Editing a minibinder against a Gemmata phosphatase

The starting design is an 89-residue minibinder that rests a four-stranded sheet and a long loop against a dual specificity protein phosphatase family protein from Gemmata. All structures and effects described here are computed predictions, and real binding may differ.

Target sequence: MAAPKEIVFMSQSRAEAYDPRPTDAIISITDRDKPPADLYRGWCAELRISFDDVNPIEFPVDPDEGLLEIQEEQIQQIATFVLSLPENCETVAVHCRFGQSRSAGVARAVCHHFGLYFPPDYDCFNNFVFTRVRDALRSKSGAELGAAPNPS

Starting binder sequence: MPKDNEEIGKIKREYNAPKGFVYTILIKIYRDKDGRRRYALYVRIQPSEDVAGDPNAPPIKYIKAENVTLEEFLDALRAAAAYLEALAQ

The binder's Thr24, Leu26, Tyr42, Arg44 and Tyr62 gather around Phe59 in a target loop. Nearby, its Lys12, Arg44 and Lys64 form salt bridges with acidic target residues. The binder's long loop reaches toward the target's Asp53, Phe98, Gln100 and Cys124. Each design below is made from the running best and compared with it.

The first design carries L26Y. The binder's Leu26, on strand 2, lies against the target's Phe59 and Pro60. The edit is predicted to be unfavorable for binding. No reliable pose emerges, probably because a rigid aromatic ring is too bulky for the space leucine fills.

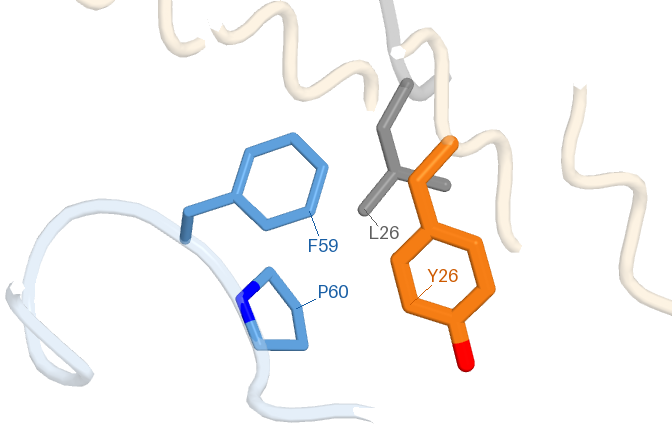
L26Y beside the target's Phe59 and Pro60, with the old side chain gray, the new one orange and target residues blue. Only one of the repeated predictions is pictured each time, with dashes for its possible hydrogen bonds; a bond that most other predictions lack is treated as absent in the text.

The next design is T24V+G53I. The binder's Thr24, on strand 2, contacts the target's Phe59, while Gly53 in the loop grazes the target's Arg97 and Phe98. Predicted binding is weakened relative to the running best, and the binder's placement becomes uncertain. Losing threonine's hydroxyl or glycine's flexibility could be responsible.

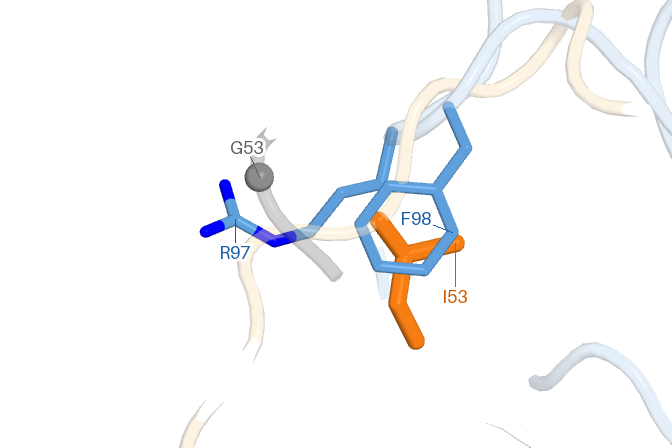
G53I, laid onto the earlier pose, near the target's Arg97 and Phe98.

A52E changes a loop alanine that touches the target's Phe98. With this edit introduced, the predicted affinity rises. Glu52 lies against both Arg97 and Phe98 of the target, and the binder's Pro47 also meets Phe98. The longer side chain likely covers more surface while bringing negative charge near the arginine. A52E is carried forward.

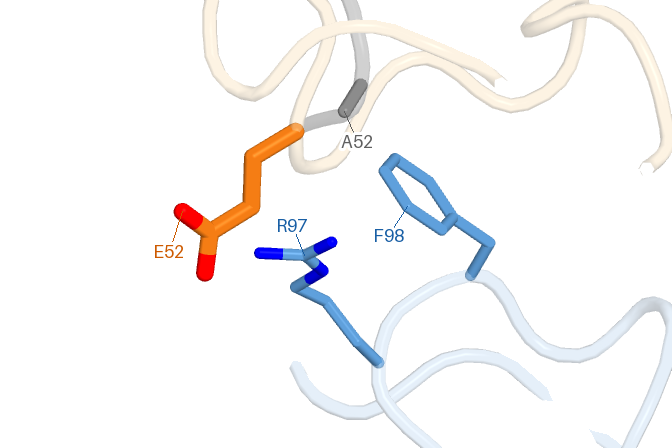
A52E with the target's Arg97 and Phe98.

L26F returns to the leucine that rests on the target's Phe59 and Pro60. Here the edit sharply lowers predicted binding, leaving no dependable pose. Phenylalanine lacks tyrosine's hydroxyl, so the trouble common to both is probably the size and shape of the ring.

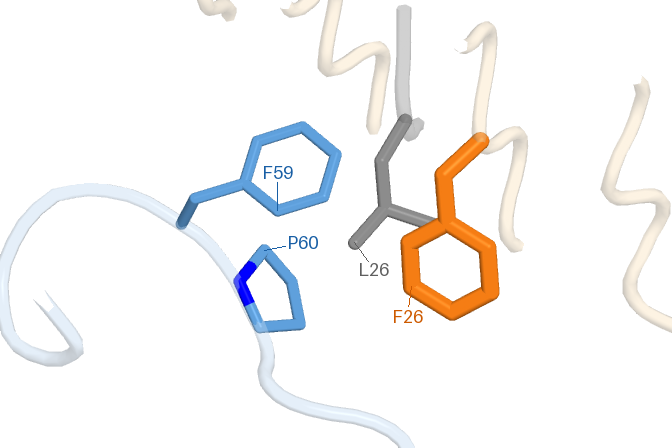
L26F beside the target's Phe59 and Pro60.

In Q46R+K61R, the binder's Gln46 on strand 3 has no lasting target contact, and Lys61 on strand 4 only brushes the target's Cys124. Computationally, this design binds favorably compared with the running best. Neither arginine makes a steady contact, and the binder's Tyr62 loses a hydrogen bond to the backbone of the target's Asn55, so the contacts do not explain the gain. Both edits are kept.

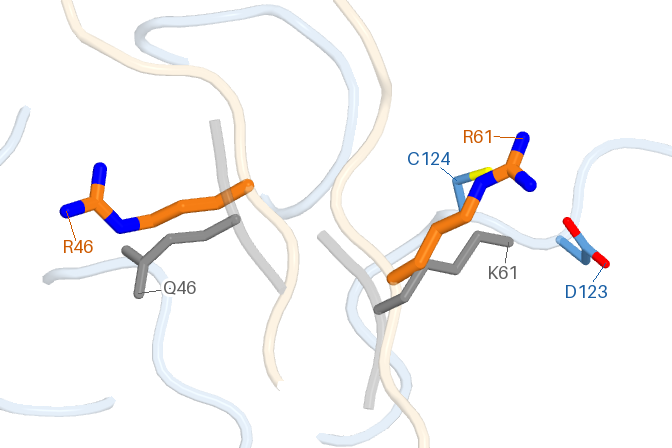
Q46R+K61R, with the target's Asp123 and Cys124.

I60V+Y62N alters the loop's Ile60, which contacts the target's Asp53, and strand 4's Tyr62, which spans the target's Asn55, Glu58 and Phe59. Following these edits, predicted binding is greatly reduced. Val60 scarcely reaches Asp53 and Asn62 keeps only Glu58, although the binder's Ala57 now meets the target's Phe98. Both side chains shrink, and the lost packing probably accounts for the drop.

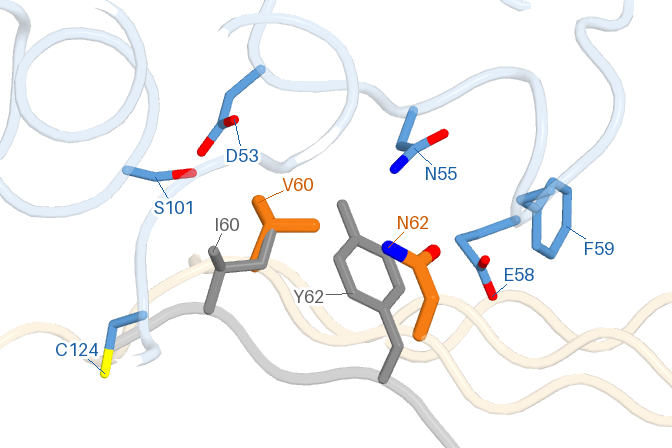
I60V+Y62N among the target's Asp53, Asn55, Glu58, Phe59, Ser101 and Cys124.

N16T+P59L replaces Asn16, a strand 1 residue without steady target contact, and the loop's Pro59, which touches the target's Cys124. The pair is predicted to be favorable for binding. Thr16 stays uninvolved, while Leu59 reaches both Cys124 and Gln100 of the target. The backbone hydrogen bond to Gln100 passes from the binder's Ala57 to Pro58, and Glu52 trades a salt bridge with the target's Arg97 for hydrogen bonds to its Ser13. A better seated loop is a plausible cause, though neither edit is tested alone. Both are carried forward.

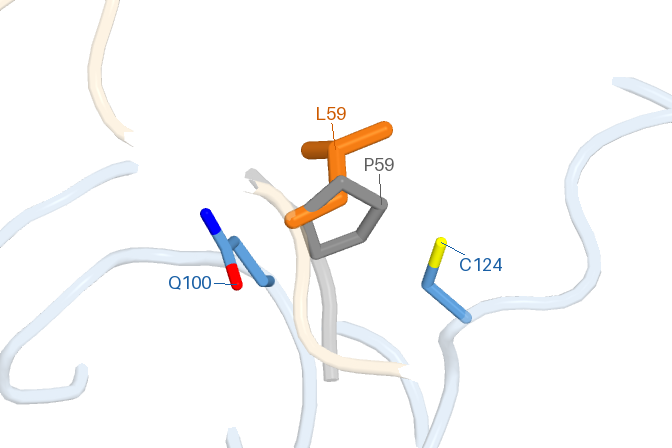
P59L with the target's Gln100 and Cys124.

E49M+E52R changes two loop glutamates. Glu49 forms salt bridges with the target's Lys34 and Arg97, though it also sits near the like-charged Asp31; Glu52 contacts the target's Ser13, Arg97 and Phe98. Predicted binding is much weakened relative to the running best. The pose shifts, Met49 only skims the target's Phe98, and Arg52 lands near the target's Arg14. Backbone hydrogen bonds to the target's Gln100 also disappear. This basic patch seems to prefer acidic partners.

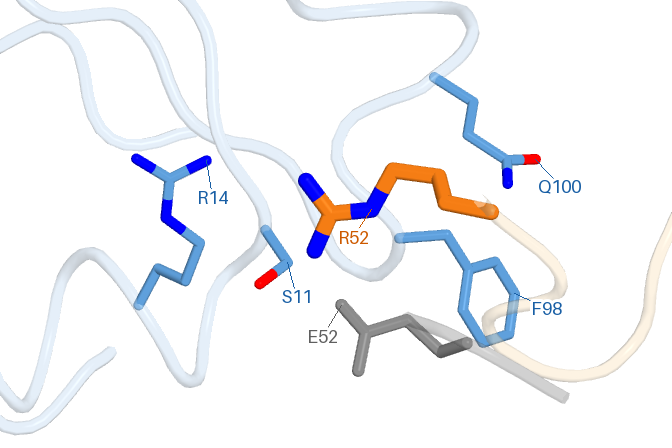
E52R, with the old binder laid onto the new pose, near the target's Ser11, Arg14, Phe98 and Gln100.

Y62R replaces only the tyrosine that covers the target's Asn55, Glu58 and Phe59. With it introduced, the predicted affinity falls steeply. Arg62 forms a salt bridge with the target's Asp53 and a hydrogen bond to its Ser101, but leaves the tyrosine's partners, and the binder's Lys12 loses its bridge to the target's Asp62. New polar contacts apparently cannot repay the loss of a broad aromatic surface.

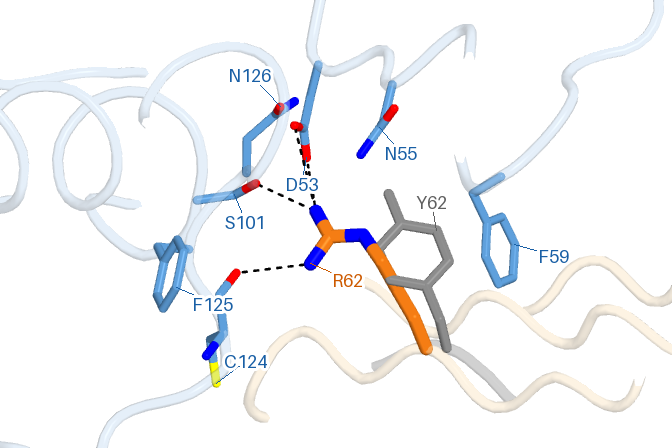
Y62R among the target's Asp53, Asn55, Phe59, Ser101, Cys124, Phe125 and Asn126.

K12E reverses the charge of a strand 1 lysine that pairs with the target's Asp62 and Glu65. Here the edit strongly lowers predicted binding, and no pose can be trusted. Attraction likely turns to repulsion, especially as the binder's Glu14 already lies near the target's Glu65.

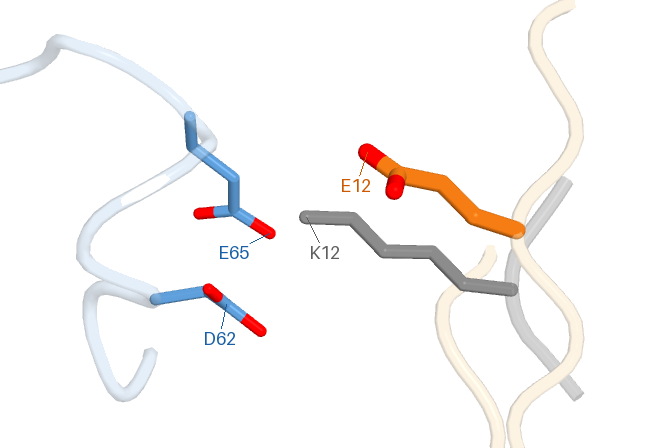
K12E opposite the target's Asp62 and Glu65.

A57P changes a loop alanine that now makes only glancing contact with the target's Gln100. Computationally, the binder carrying it binds favorably compared with the running best. Pro57 settles against the target's Phe98, while the binder's Glu52 gives up its hydrogen bonds to the target's Ser13. Proline rings sit well on aromatic faces, and this one may also stiffen the loop. A57P is kept.

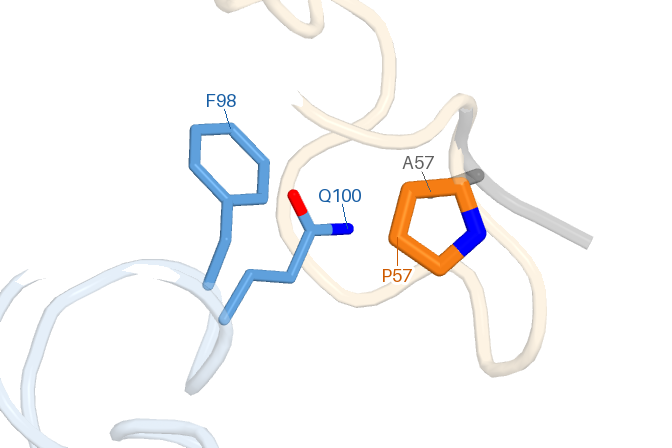
A57P with the target's Phe98 and Gln100.

I60P alters an isoleucine that by now rests on the target's Gln100 and hydrogen bonds to it through the backbone. Following this edit, predicted binding is reduced. Pro60 has no steady contact, and the pose shifts: the binder's Glu49 and Val51 make backbone hydrogen bonds to the target's Arg97, but Glu49 loses its salt bridge there and Glu52 leaves Arg97 and Phe98. Proline lacks a backbone NH and restricts the chain, either of which could dislodge the loop.

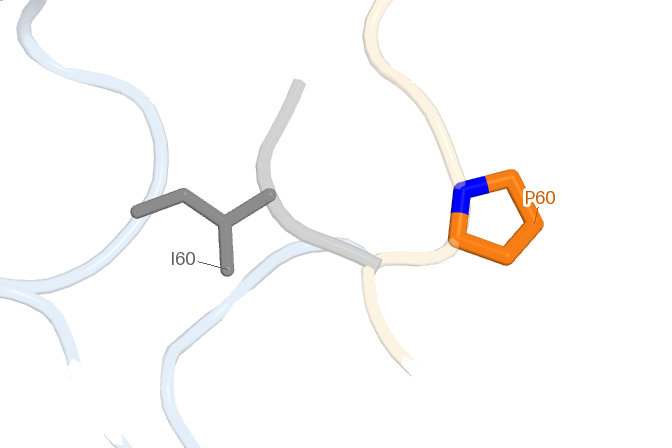
I60P, with the old binder laid onto the new pose and no target residue close enough to draw.

V51G+Y62R changes the loop's Val51, lightly touching the target's Phe98, and the tyrosine over the target's Asn55, Glu58 and Phe59. The pair is predicted to be highly unfavorable for binding, with no settled pose. Y62R alone is already costly, so the glycine's share is unknown.

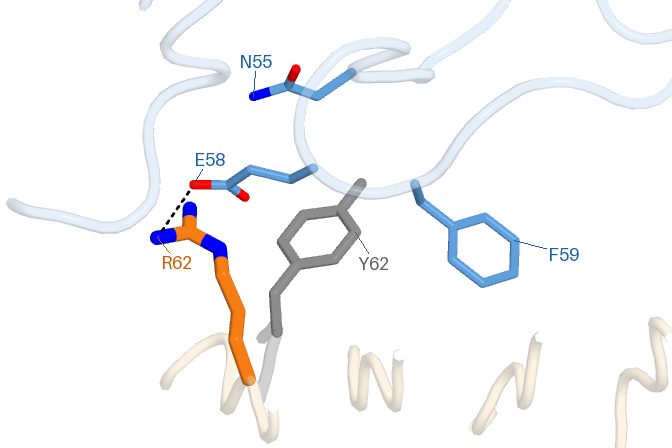
Y62R beside the target's Asn55, Glu58 and Phe59.

R61Q replaces a strand 4 arginine that, in the running best, has come to form a salt bridge with the target's Asp123. Predicted binding is greatly weakened. Gln61 finds no lasting partner, and the binder's loop loses contacts with the target's Arg97, Phe98 and Gln100, although Tyr62 regains its hydrogen bond to the target's Asn55. The positive charge probably helps anchor the neighboring loop.

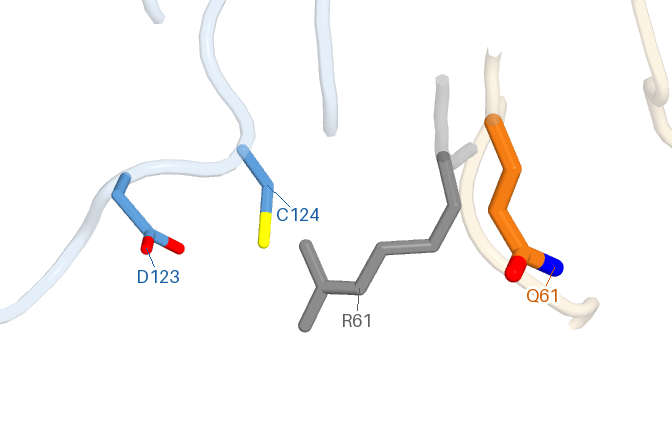
R61Q near the target's Asp123 and Cys124.

E49D+I60L makes two conservative loop edits, at the glutamate paired with the target's Arg97 and the isoleucine on its Gln100. With these introduced, the predicted affinity falls sharply. Asp49 keeps the salt bridge and Leu60 keeps the backbone hydrogen bond, but the packing against Gln100 is gone. Isoleucine's shape may matter, though so small a change in contacts hardly explains so large a drop.

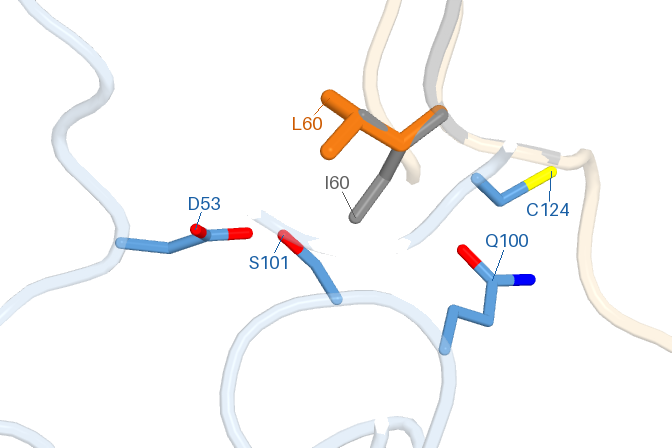
I60L among the target's Asp53, Gln100, Ser101 and Cys124.

L26F+Y62N changes the leucine on the target's Phe59 and Pro60 and the tyrosine on its Asn55, Glu58 and Phe59. Here the edits greatly lower predicted binding, and no credible pose remains. L26F is damaging by itself, and Asn62 probably strips further cover from the target's Phe59.

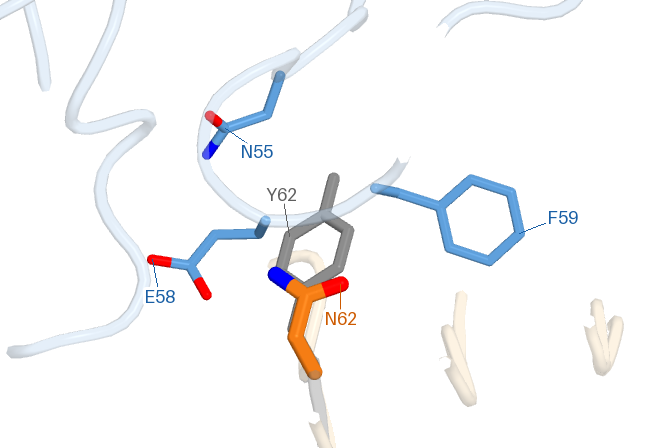
Y62N, laid onto the earlier pose, near the target's Asn55, Glu58 and Phe59.

The best design overall carries N16T+Q46R+A52E+A57P+P59L+K61R. It is predicted to bind far better than the start, with a confidently modelled interface.

Final binder sequence: MPKDNEEIGKIKREYTAPKGFVYTILIKIYRDKDGRRRYALYVRIRPSEDVEGDPNPPLIRYIKAENVTLEEFLDALRAAAAYLEALAQ

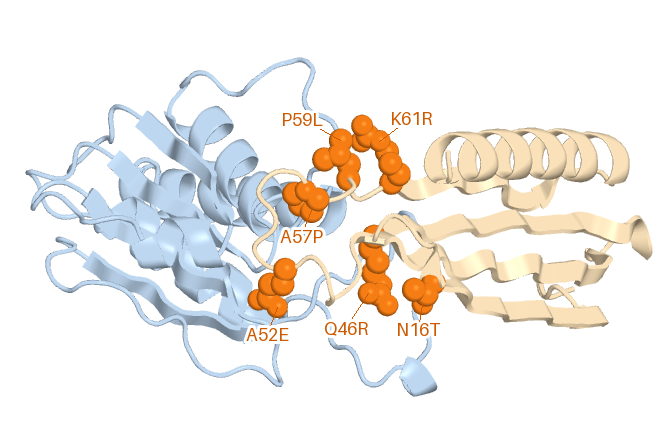
The final complex, with the target pale blue, the binder pale orange and side chains that differ from the start as orange spheres.

The predictions favor a binder that surrounds the target's Phe59 and Pro60 with closely fitted side chains: leucine at 26 and tyrosine at 62, supported by Thr24, Tyr42 and Arg44. They also favor matching the local charge. The binder's Lys12, Arg44, Arg61 and Lys64 face the target's acidic Asp62, Glu65, Asp123 and Glu58, while its Glu49 and Glu52 face the target's Arg97. In the binder's loop, the favored arrangement puts proline at 57 against the target's Phe98, leucine at 59 against its Cys124, and isoleucine at 60 against its Gln100, with backbone hydrogen bonds to that glutamine.

The predictions disfavor aromatic rings at binder position 26, negative charge at 12, a neutral glutamine at 61, proline at 60 and arginine at 62. Shrinking residues 60 and 62, or removing the acids at 49 and 52, also fares poorly, though that evidence comes from paired edits.